# Shaping a minibinder against a DUF5067 protein

The surface this binder covers is an exposed strand edge, with neighbouring strands and loops that mix charged and hydrophobic side chains. It belongs to a DUF5067 domain-containing protein from Bacillota, and the sequence shown may be just one domain.

Target: MKRLILAGLCCVMLAGCTNTNPDSISEGEAHLGEVLDQTGHSFSYVASCSELTAGLYTDGEGWFLTSVRTVKGQQDPVITDQPMRQAETGSDGIQLWYGVYGSPEEPWLALQLTETEPTCRSLGVSGEERSLELTNSLGEPVEWMTEPLEGLLDSENRLTVTLADVDLKQGLQPKSPYCEIPLDLTEALAGLE

Starting binder, 63 residues: MRRRYYAYLEPDDGWYNIQIFDADLNLVQRQRLKESLVLRHLGVEPNRDGPGFYELPDSVYIR

Co-folded model of the target and the binder:
Amino acid sequence: MKRLILAGLCCVMLAGCTNTNPDSISEGEAHLGEVLDQTGHSFSYVASCSELTAGLYTDGEGWFLTSVRTVKGQQDPVITDQPMRQAETGSDGIQLWYGVYGSPEEPWLALQLTETEPTCRSLGVSGEERSLELTNSLGEPVEWMTEPLEGLLDSENRLTVTLADVDLKQGLQPKSPYCEIPLDLTEALAGLE
Amino acid sequence: MRRRYYAYLEPDDGWYNIQIFDADLNLVQRQRLKESLVLRHLGVEPNRDGPGFYELPDSVYIR
């Protein structure tokens, strides 16, 4: 059993989730610490929800998604580590990375956004039965998110990522998106297993 | 972490338009959901007859 705790989880954030257990969060983060000890990486972002924890890290050229899922009746968690895919954004100044994690029955999306000039203060996903836009309460750029995919995919496994600035003087109201990035998650979902 | 979030839910013909606020009432998220997904994603059962303001349960975490 690894006894090391992730050092440098200063960027840990809890993603939106309706079924989050603090004890499960502690377990997931401890398992990420085991992955860190074996790989030597530092997670830039960590999101936990119930039995599922994701960590995002970079090697300076690309982004990677580590996931830890505890399974009822199993002592050992299911741990995966995968390169994130890069979306076609239409702009050299915008890099959007994405990956899916979780289980085939309850898949999740992870996004990482890097902009030459950090501008996005409202990062959104628009889908078939759900859409959402995430802002930072301090008005800082939003560089990542995770979200369950339920309701977000059309019949062809597609959704749209939206990037927008906000009106800092009007309660952080999102403006019209300056970039809309369609994603087809068919291949990423097929790799979930 | 002790986070309190609130949601303003406005029904819209089988959907809800949703604004989520932190404890200082800063807007932190907007959502639009089919009504069948609201309980699962926000943990509340809103009034179908009009808009309402709800405290989200502690089990729901918002970024």

All structures and changes in binding here are predictions, not measurements. Each variant is built on the running best and compared with it.

## 1. Tyr61→Phe

Problem: What does Tyr61→Phe do in the binder's C-terminal loop?

Solution: Computed binding is essentially unchanged, so the starting design stays. Tyr61 rests against target Leu14, whereas phenylalanine only grazes Gly16, Cys17 and Thr20. Binder His41 gains a hydrogen bond to target Glu150. The tyrosine hydroxyl seems dispensable in this pose.

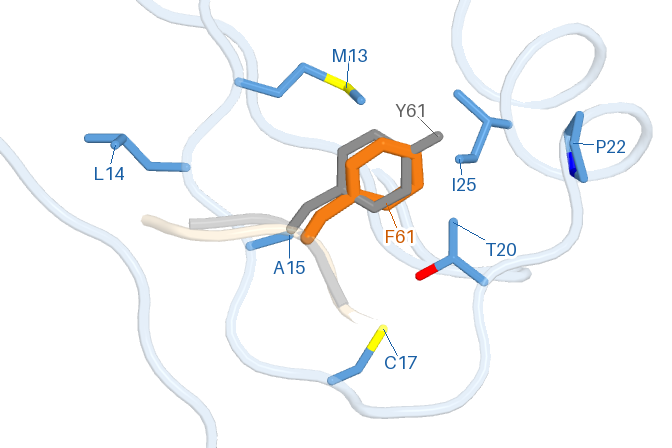
Tyr61→Phe, with the old side chain gray, the new one orange, and target residues including Leu14, Cys17 and Thr20 blue. Throughout, dashed lines are the polar contacts of just the one model drawn; the text follows the consensus of the predictions, so the two can differ.

## 2. Gln31→Glu

Problem: How does Gln31→Glu fare in the binder's third strand?

Solution: It comes out ahead in the prediction and becomes the running best. Glutamate keeps glutamine's packing against target Leu132 and adds a salt bridge to Arg130. That attraction plausibly outweighs the nearby negative charge of target Glu147 and binder Leu37's lost contact with Arg130.

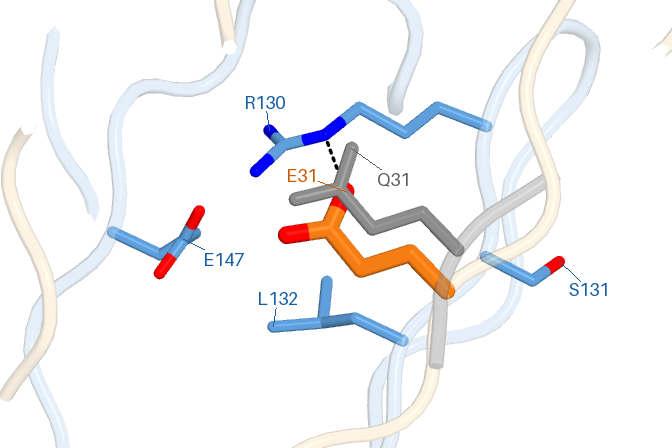
Gln31→Glu with target Arg130, Leu132 and Glu147.

## 3. Lys34→Gln and Phe53→Ile

Problem: What follows from Lys34→Gln in the third strand and Phe53→Ile in the fourth?

Solution: Predicted affinity is lower. Gln34 preserves lysine's backbone pairing and packing with target Glu129, and position 53 never settles against the target. The pose shifts, and binder Leu27 leaves target Gln173. Losing a positive charge beside a glutamate could matter, as could altering the binder's fold.

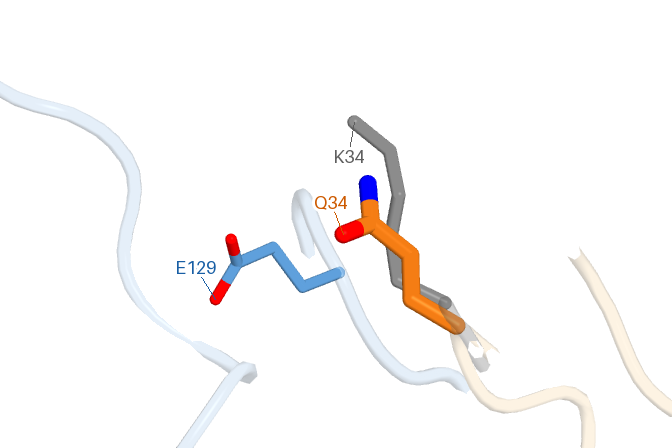
Lys34→Gln beside target Glu129.

## 4. Gln29→Asn and Arg40→His

Problem: What about Gln29→Asn in the third strand with Arg40→His in the helix?

Solution: The pair is predicted to impair binding. Position 29 only brushes the target either way, while His40 replaces arginine's salt bridge to target Glu150 with a hydrogen bond. As the binder moves, its Leu27 loses contact with target Thr135 and Gln173, and its Arg30 loses a salt bridge to Glu133. Weaker charge pairing is a possible cause.

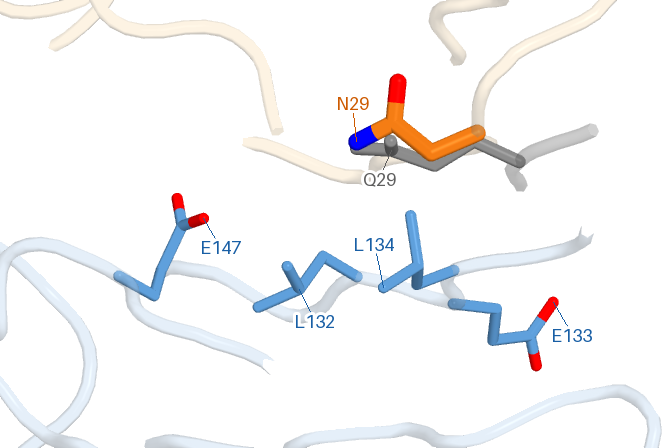
Gln29→Asn with target Leu132, Glu133, Leu134 and Glu147.

## 5. Gln29→Arg and Tyr61→His

Problem: Where do Gln29→Arg and Tyr61→His take the design?

Solution: Computed binding goes up, and both changes carry forward. Where glutamine hardly touched, Arg29 forms a salt bridge with target Glu147, despite lying near positive Arg130. Binder Glu31's like-charge clash with Glu147 disappears.

Tyr61 has by now moved against target Cys49, Trp108 and Thr146. His61 retains the Trp108 packing and the hydrogen bond to Thr146's backbone, and touches Met13. In the shifted pose, binder Leu27, Arg30 and Arg63 gain contacts with target Leu172, Gln173 and Thr146, respectively. Better charge balance may help, but neither change is isolated.

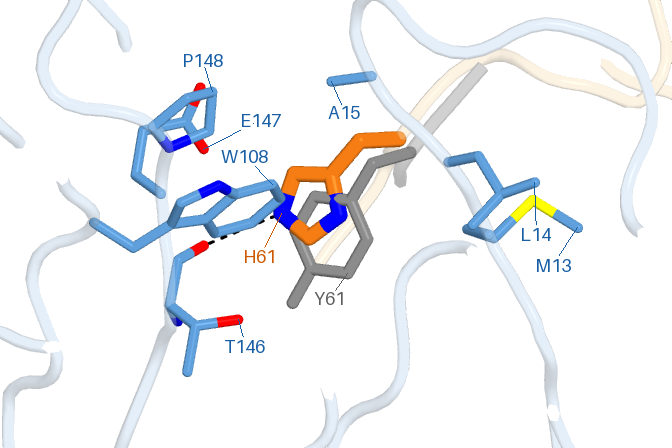
Tyr61→His with target Met13, Trp108 and Thr146.

## 6. Arg29→Pro and Glu31→Thr

Problem: How does the third strand respond to Arg29→Pro and Glu31→Thr?

Solution: This variant falls far behind in the prediction, with no reliable placement on the target. It removes the side chains that bridged to target Glu147 and Arg130. Proline also lacks a backbone NH and may distort the strand.

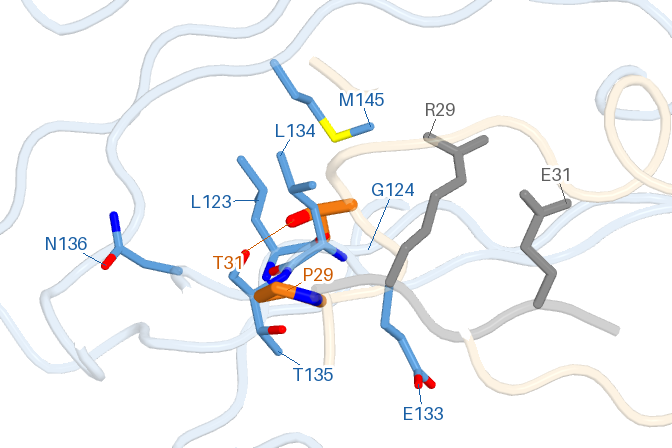
Arg29→Pro and Glu31→Thr, laid onto the earlier design's pose, with target Glu133, Leu134 and Thr135.

## 7. Arg2→Leu and Val28→Leu

Problem: What happens with Arg2→Leu in the N-terminal loop and Val28→Leu in the third strand?

Solution: A weaker binder is expected. Position 2 has no lasting target contact, and Leu28 keeps valine's contacts with target Thr135 and Ser137. The pose shifts, costing binder Leu27 its packing on target Leu172 and binder Arg30 its packing on Glu133. The local contacts offer no explanation.

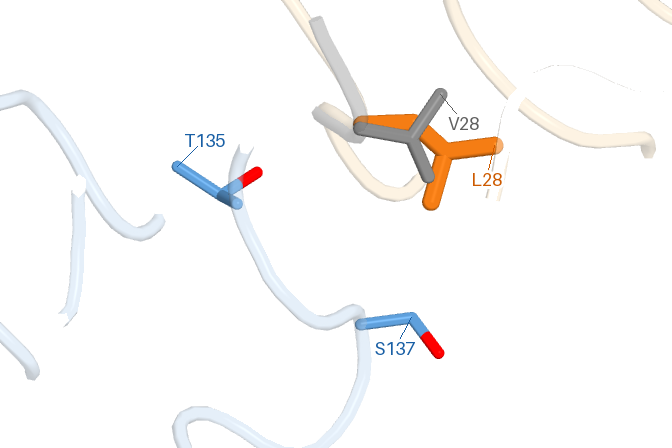
Val28→Leu beside target Thr135 and Ser137.

## 8. His61→Pro and Arg63→Asn

Problem: What do His61→Pro and Arg63→Asn do to the binder's tail?

Solution: Computed binding goes down. Pro61 sits against target Cys49, giving up histidine's contacts with Met13, Trp108 and Thr146. Asn63 hydrogen-bonds to target Thr146 but lacks arginine's hold on Leu134 and Trp144. The pose shifts, and the tail appears less well anchored.

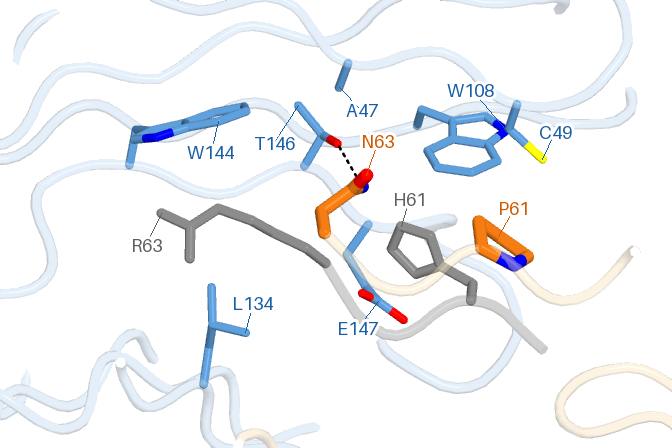
His61→Pro and Arg63→Asn with target Cys49, Trp108, Trp144 and Thr146.

## 9. Val28→Ile and His61→Phe

Problem: How do Val28→Ile and His61→Phe perform together?

Solution: They come out behind in the prediction. Ile28 reproduces valine's contacts, but Phe61 lies against target Gly16, away from Trp108 and Thr146. Its ring cannot form side-chain hydrogen bonds, which may contribute. The repositioned binder also loses contacts with target Leu172 and Gln173, and its Glu31 again approaches target Glu147.

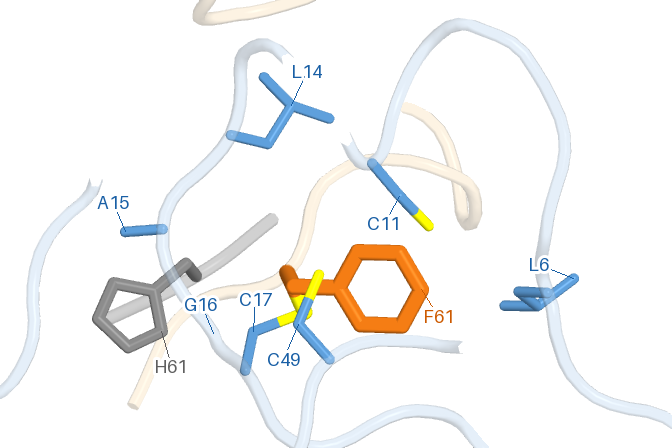
His61→Phe with target Leu14, Gly16 and Cys17.

## 10. Arg40→His and His41→Asn

Problem: What comes of Arg40→His and His41→Asn in the helix?

Solution: Predicted affinity drops. His40 offers target Glu150 a hydrogen bond in place of packing and a salt bridge. Asn41 scarcely reaches target Arg130, where histidine packed, and loses the hydrogen bond to Glu150. The pose shifts, and these shorter side chains probably cover the charged patch less well.

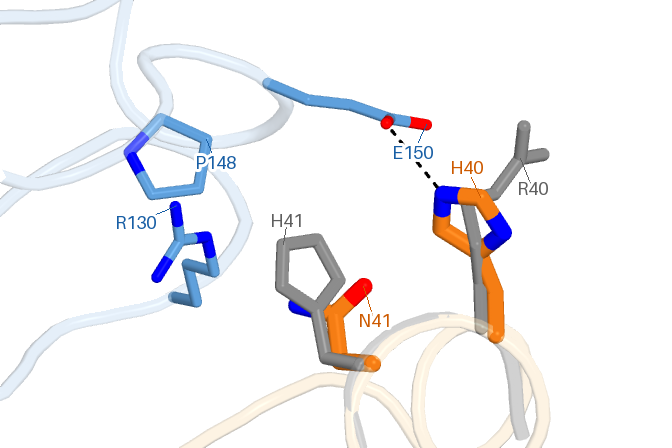
Arg40→His and His41→Asn with target Arg130 and Glu150.

## 11. Arg32→Tyr

Problem: What is the effect of Arg32→Tyr in the third strand?

Solution: The prediction stays about level, and the change is not kept. Either residue pairs with target Ser131 through its backbone, which likely explains the tolerance.

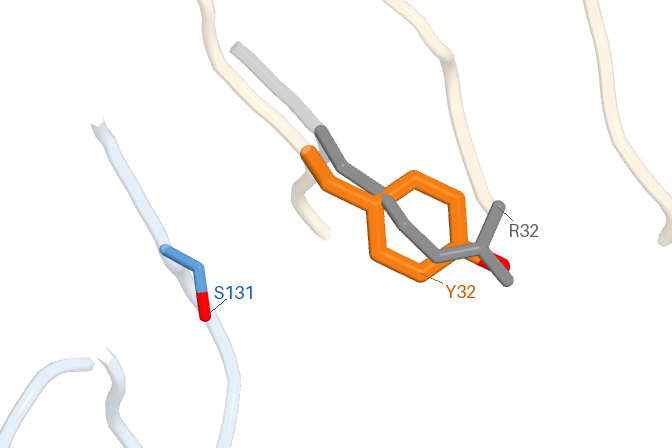
Arg32→Tyr beside target Ser131.

## 12. Arg30→Tyr and His61→Thr

Problem: How does the design fare with Arg30→Tyr and His61→Thr?

Solution: It is expected to be a much weaker binder. Tyr30 keeps the backbone pairing with target Glu133 but loses arginine's salt bridge there and its contacts with Gln173 and Pro174. In a shifted pose, Thr61 leaves target Trp108 and Thr146 for Leu14. Either loss could be responsible.

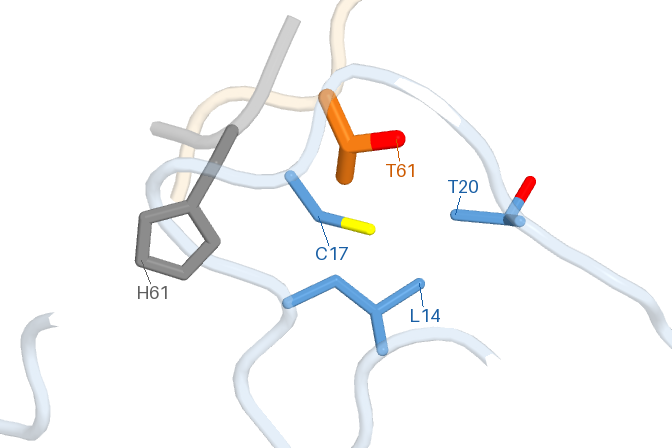
His61→Thr, with the old binder laid onto the new pose, near target Leu14, Cys17 and Thr20.

## 13. Gly52→Val and Arg63→Asn

Problem: What results from Gly52→Val in the fourth strand with Arg63→Asn in the tail?

Solution: The pair is predicted to improve binding and joins the running best. Asn63 packs against target Leu134 and Trp144, as arginine did, adds Met145, and hydrogen-bonds to Thr146's backbone rather than Trp144's. Position 52 stays off the target, though valine may steady its strand. The same asparagine appeared in variant 8 beside Pro61, so its value may depend on context, or valine may supply the gain.

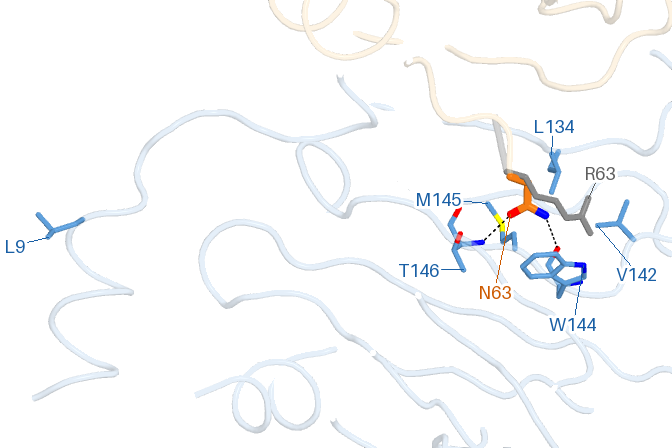
Arg63→Asn with target Leu134, Trp144, Met145 and Thr146.

## 14. Glu31→Tyr and His41→Asn

Problem: What do Glu31→Tyr and His41→Asn do across strand and helix?

Solution: Computed binding falls sharply, and no trustworthy pose emerges. Glu31 formed a salt bridge with target Arg130, and His41 packed against that same arginine. Replacing both may leave it poorly accommodated.

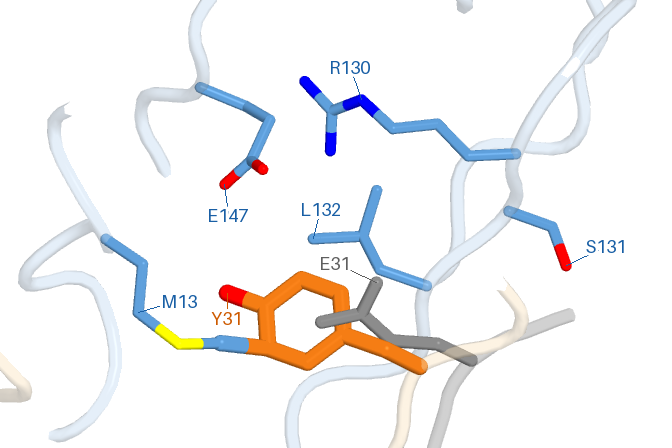
Glu31→Tyr with target Arg130, Leu132 and Glu147.

## 15. Arg32→Tyr and Leu37→Gln

Problem: What happens when Arg32→Tyr accompanies Leu37→Gln in the helix?

Solution: Predicted affinity is higher, and both changes are kept. Tyr32 maintains the backbone pairing with target Ser131. Gln37 preserves leucine's packing on target Glu129 and Arg130 and adds a hydrogen bond to Glu129. Binder His41 gains hydrogen bonds to target Arg130 and Glu150's backbone. Since Arg32→Tyr alone made little difference earlier, the likelier contributor is glutamine, whose amide suits these charged surroundings.

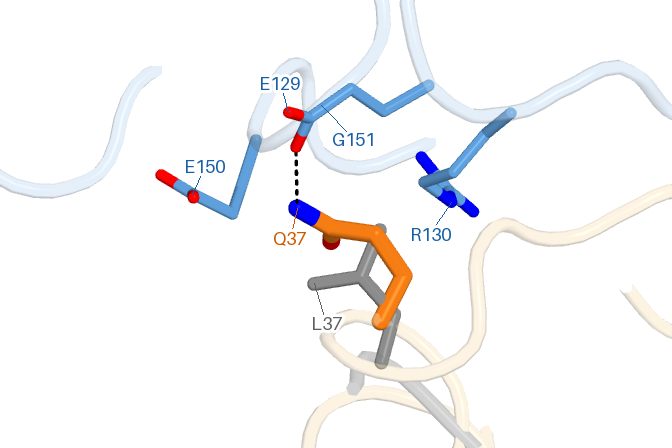
Leu37→Gln with target Glu129, Arg130 and Glu150.

## 16. Arg29→Lys and Glu31→Asp

Problem: How do the charge-preserving changes Arg29→Lys and Glu31→Asp fare?

Solution: They are predicted to impair binding. Lys29 keeps arginine's contacts with target Leu134 and Glu147. Glu31 now only packs against target Leu132, and the shorter aspartate trades that for a salt bridge to Arg130. Binder Gln37 also loses packing on target Arg130, and binder Asn63 on Met145. Packing may matter here as well as charge.

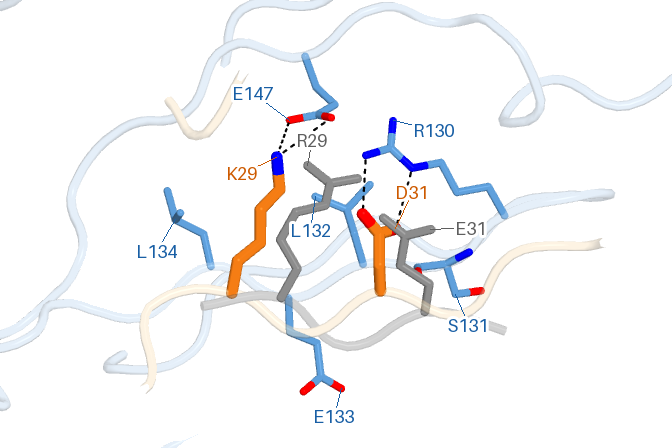
Arg29→Lys and Glu31→Asp with target Arg130, Leu132, Leu134 and Glu147.

## What this target wants

The overall best is variant 15, far ahead of the start in predicted binding and with a confidently modelled interface. It carries Gln29→Arg, Gln31→Glu, Arg32→Tyr, Leu37→Gln, Gly52→Val, Tyr61→His and Arg63→Asn.

Final binder: MRRRYYAYLEPDDGWYNIQIFDADLNLVRREYLKESQVLRHLGVEPNRDGPVFYELPDSVHIN

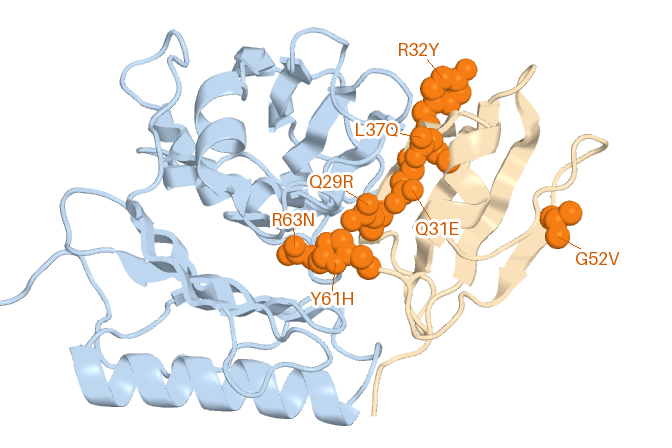
The final complex, with the target pale blue, the binder pale orange, and side chains that differ from the start as orange spheres.

The predictions favor a binder strand that pairs, through positions 28, 30, 32 and 34, with the backbone of target Thr135, Glu133, Ser131 and Glu129. Position 32 accepts arginine or tyrosine. Elsewhere, long charged side chains are favored: binder Arg29 for target Glu147, Arg30 for Glu133, Lys34 for Glu129, and Glu31 against Leu132 near Arg130.

In the helix, the favored set is polar Gln37, positive Arg40 and the His41 ring, covering target Glu129, Arg130 and Glu150. In the tail, His61 both packs on target Trp108 and hydrogen-bonds to Thr146, while Asn63 lies against Leu134, Trp144 and Met145.

The predictions argue against proline at binder positions 29 or 61, enlarging Val28, shortening the side chains at 31, 40 or 41, and replacing Arg30 or His61. These cautions come from paired changes, so the blame on any single position remains uncertain.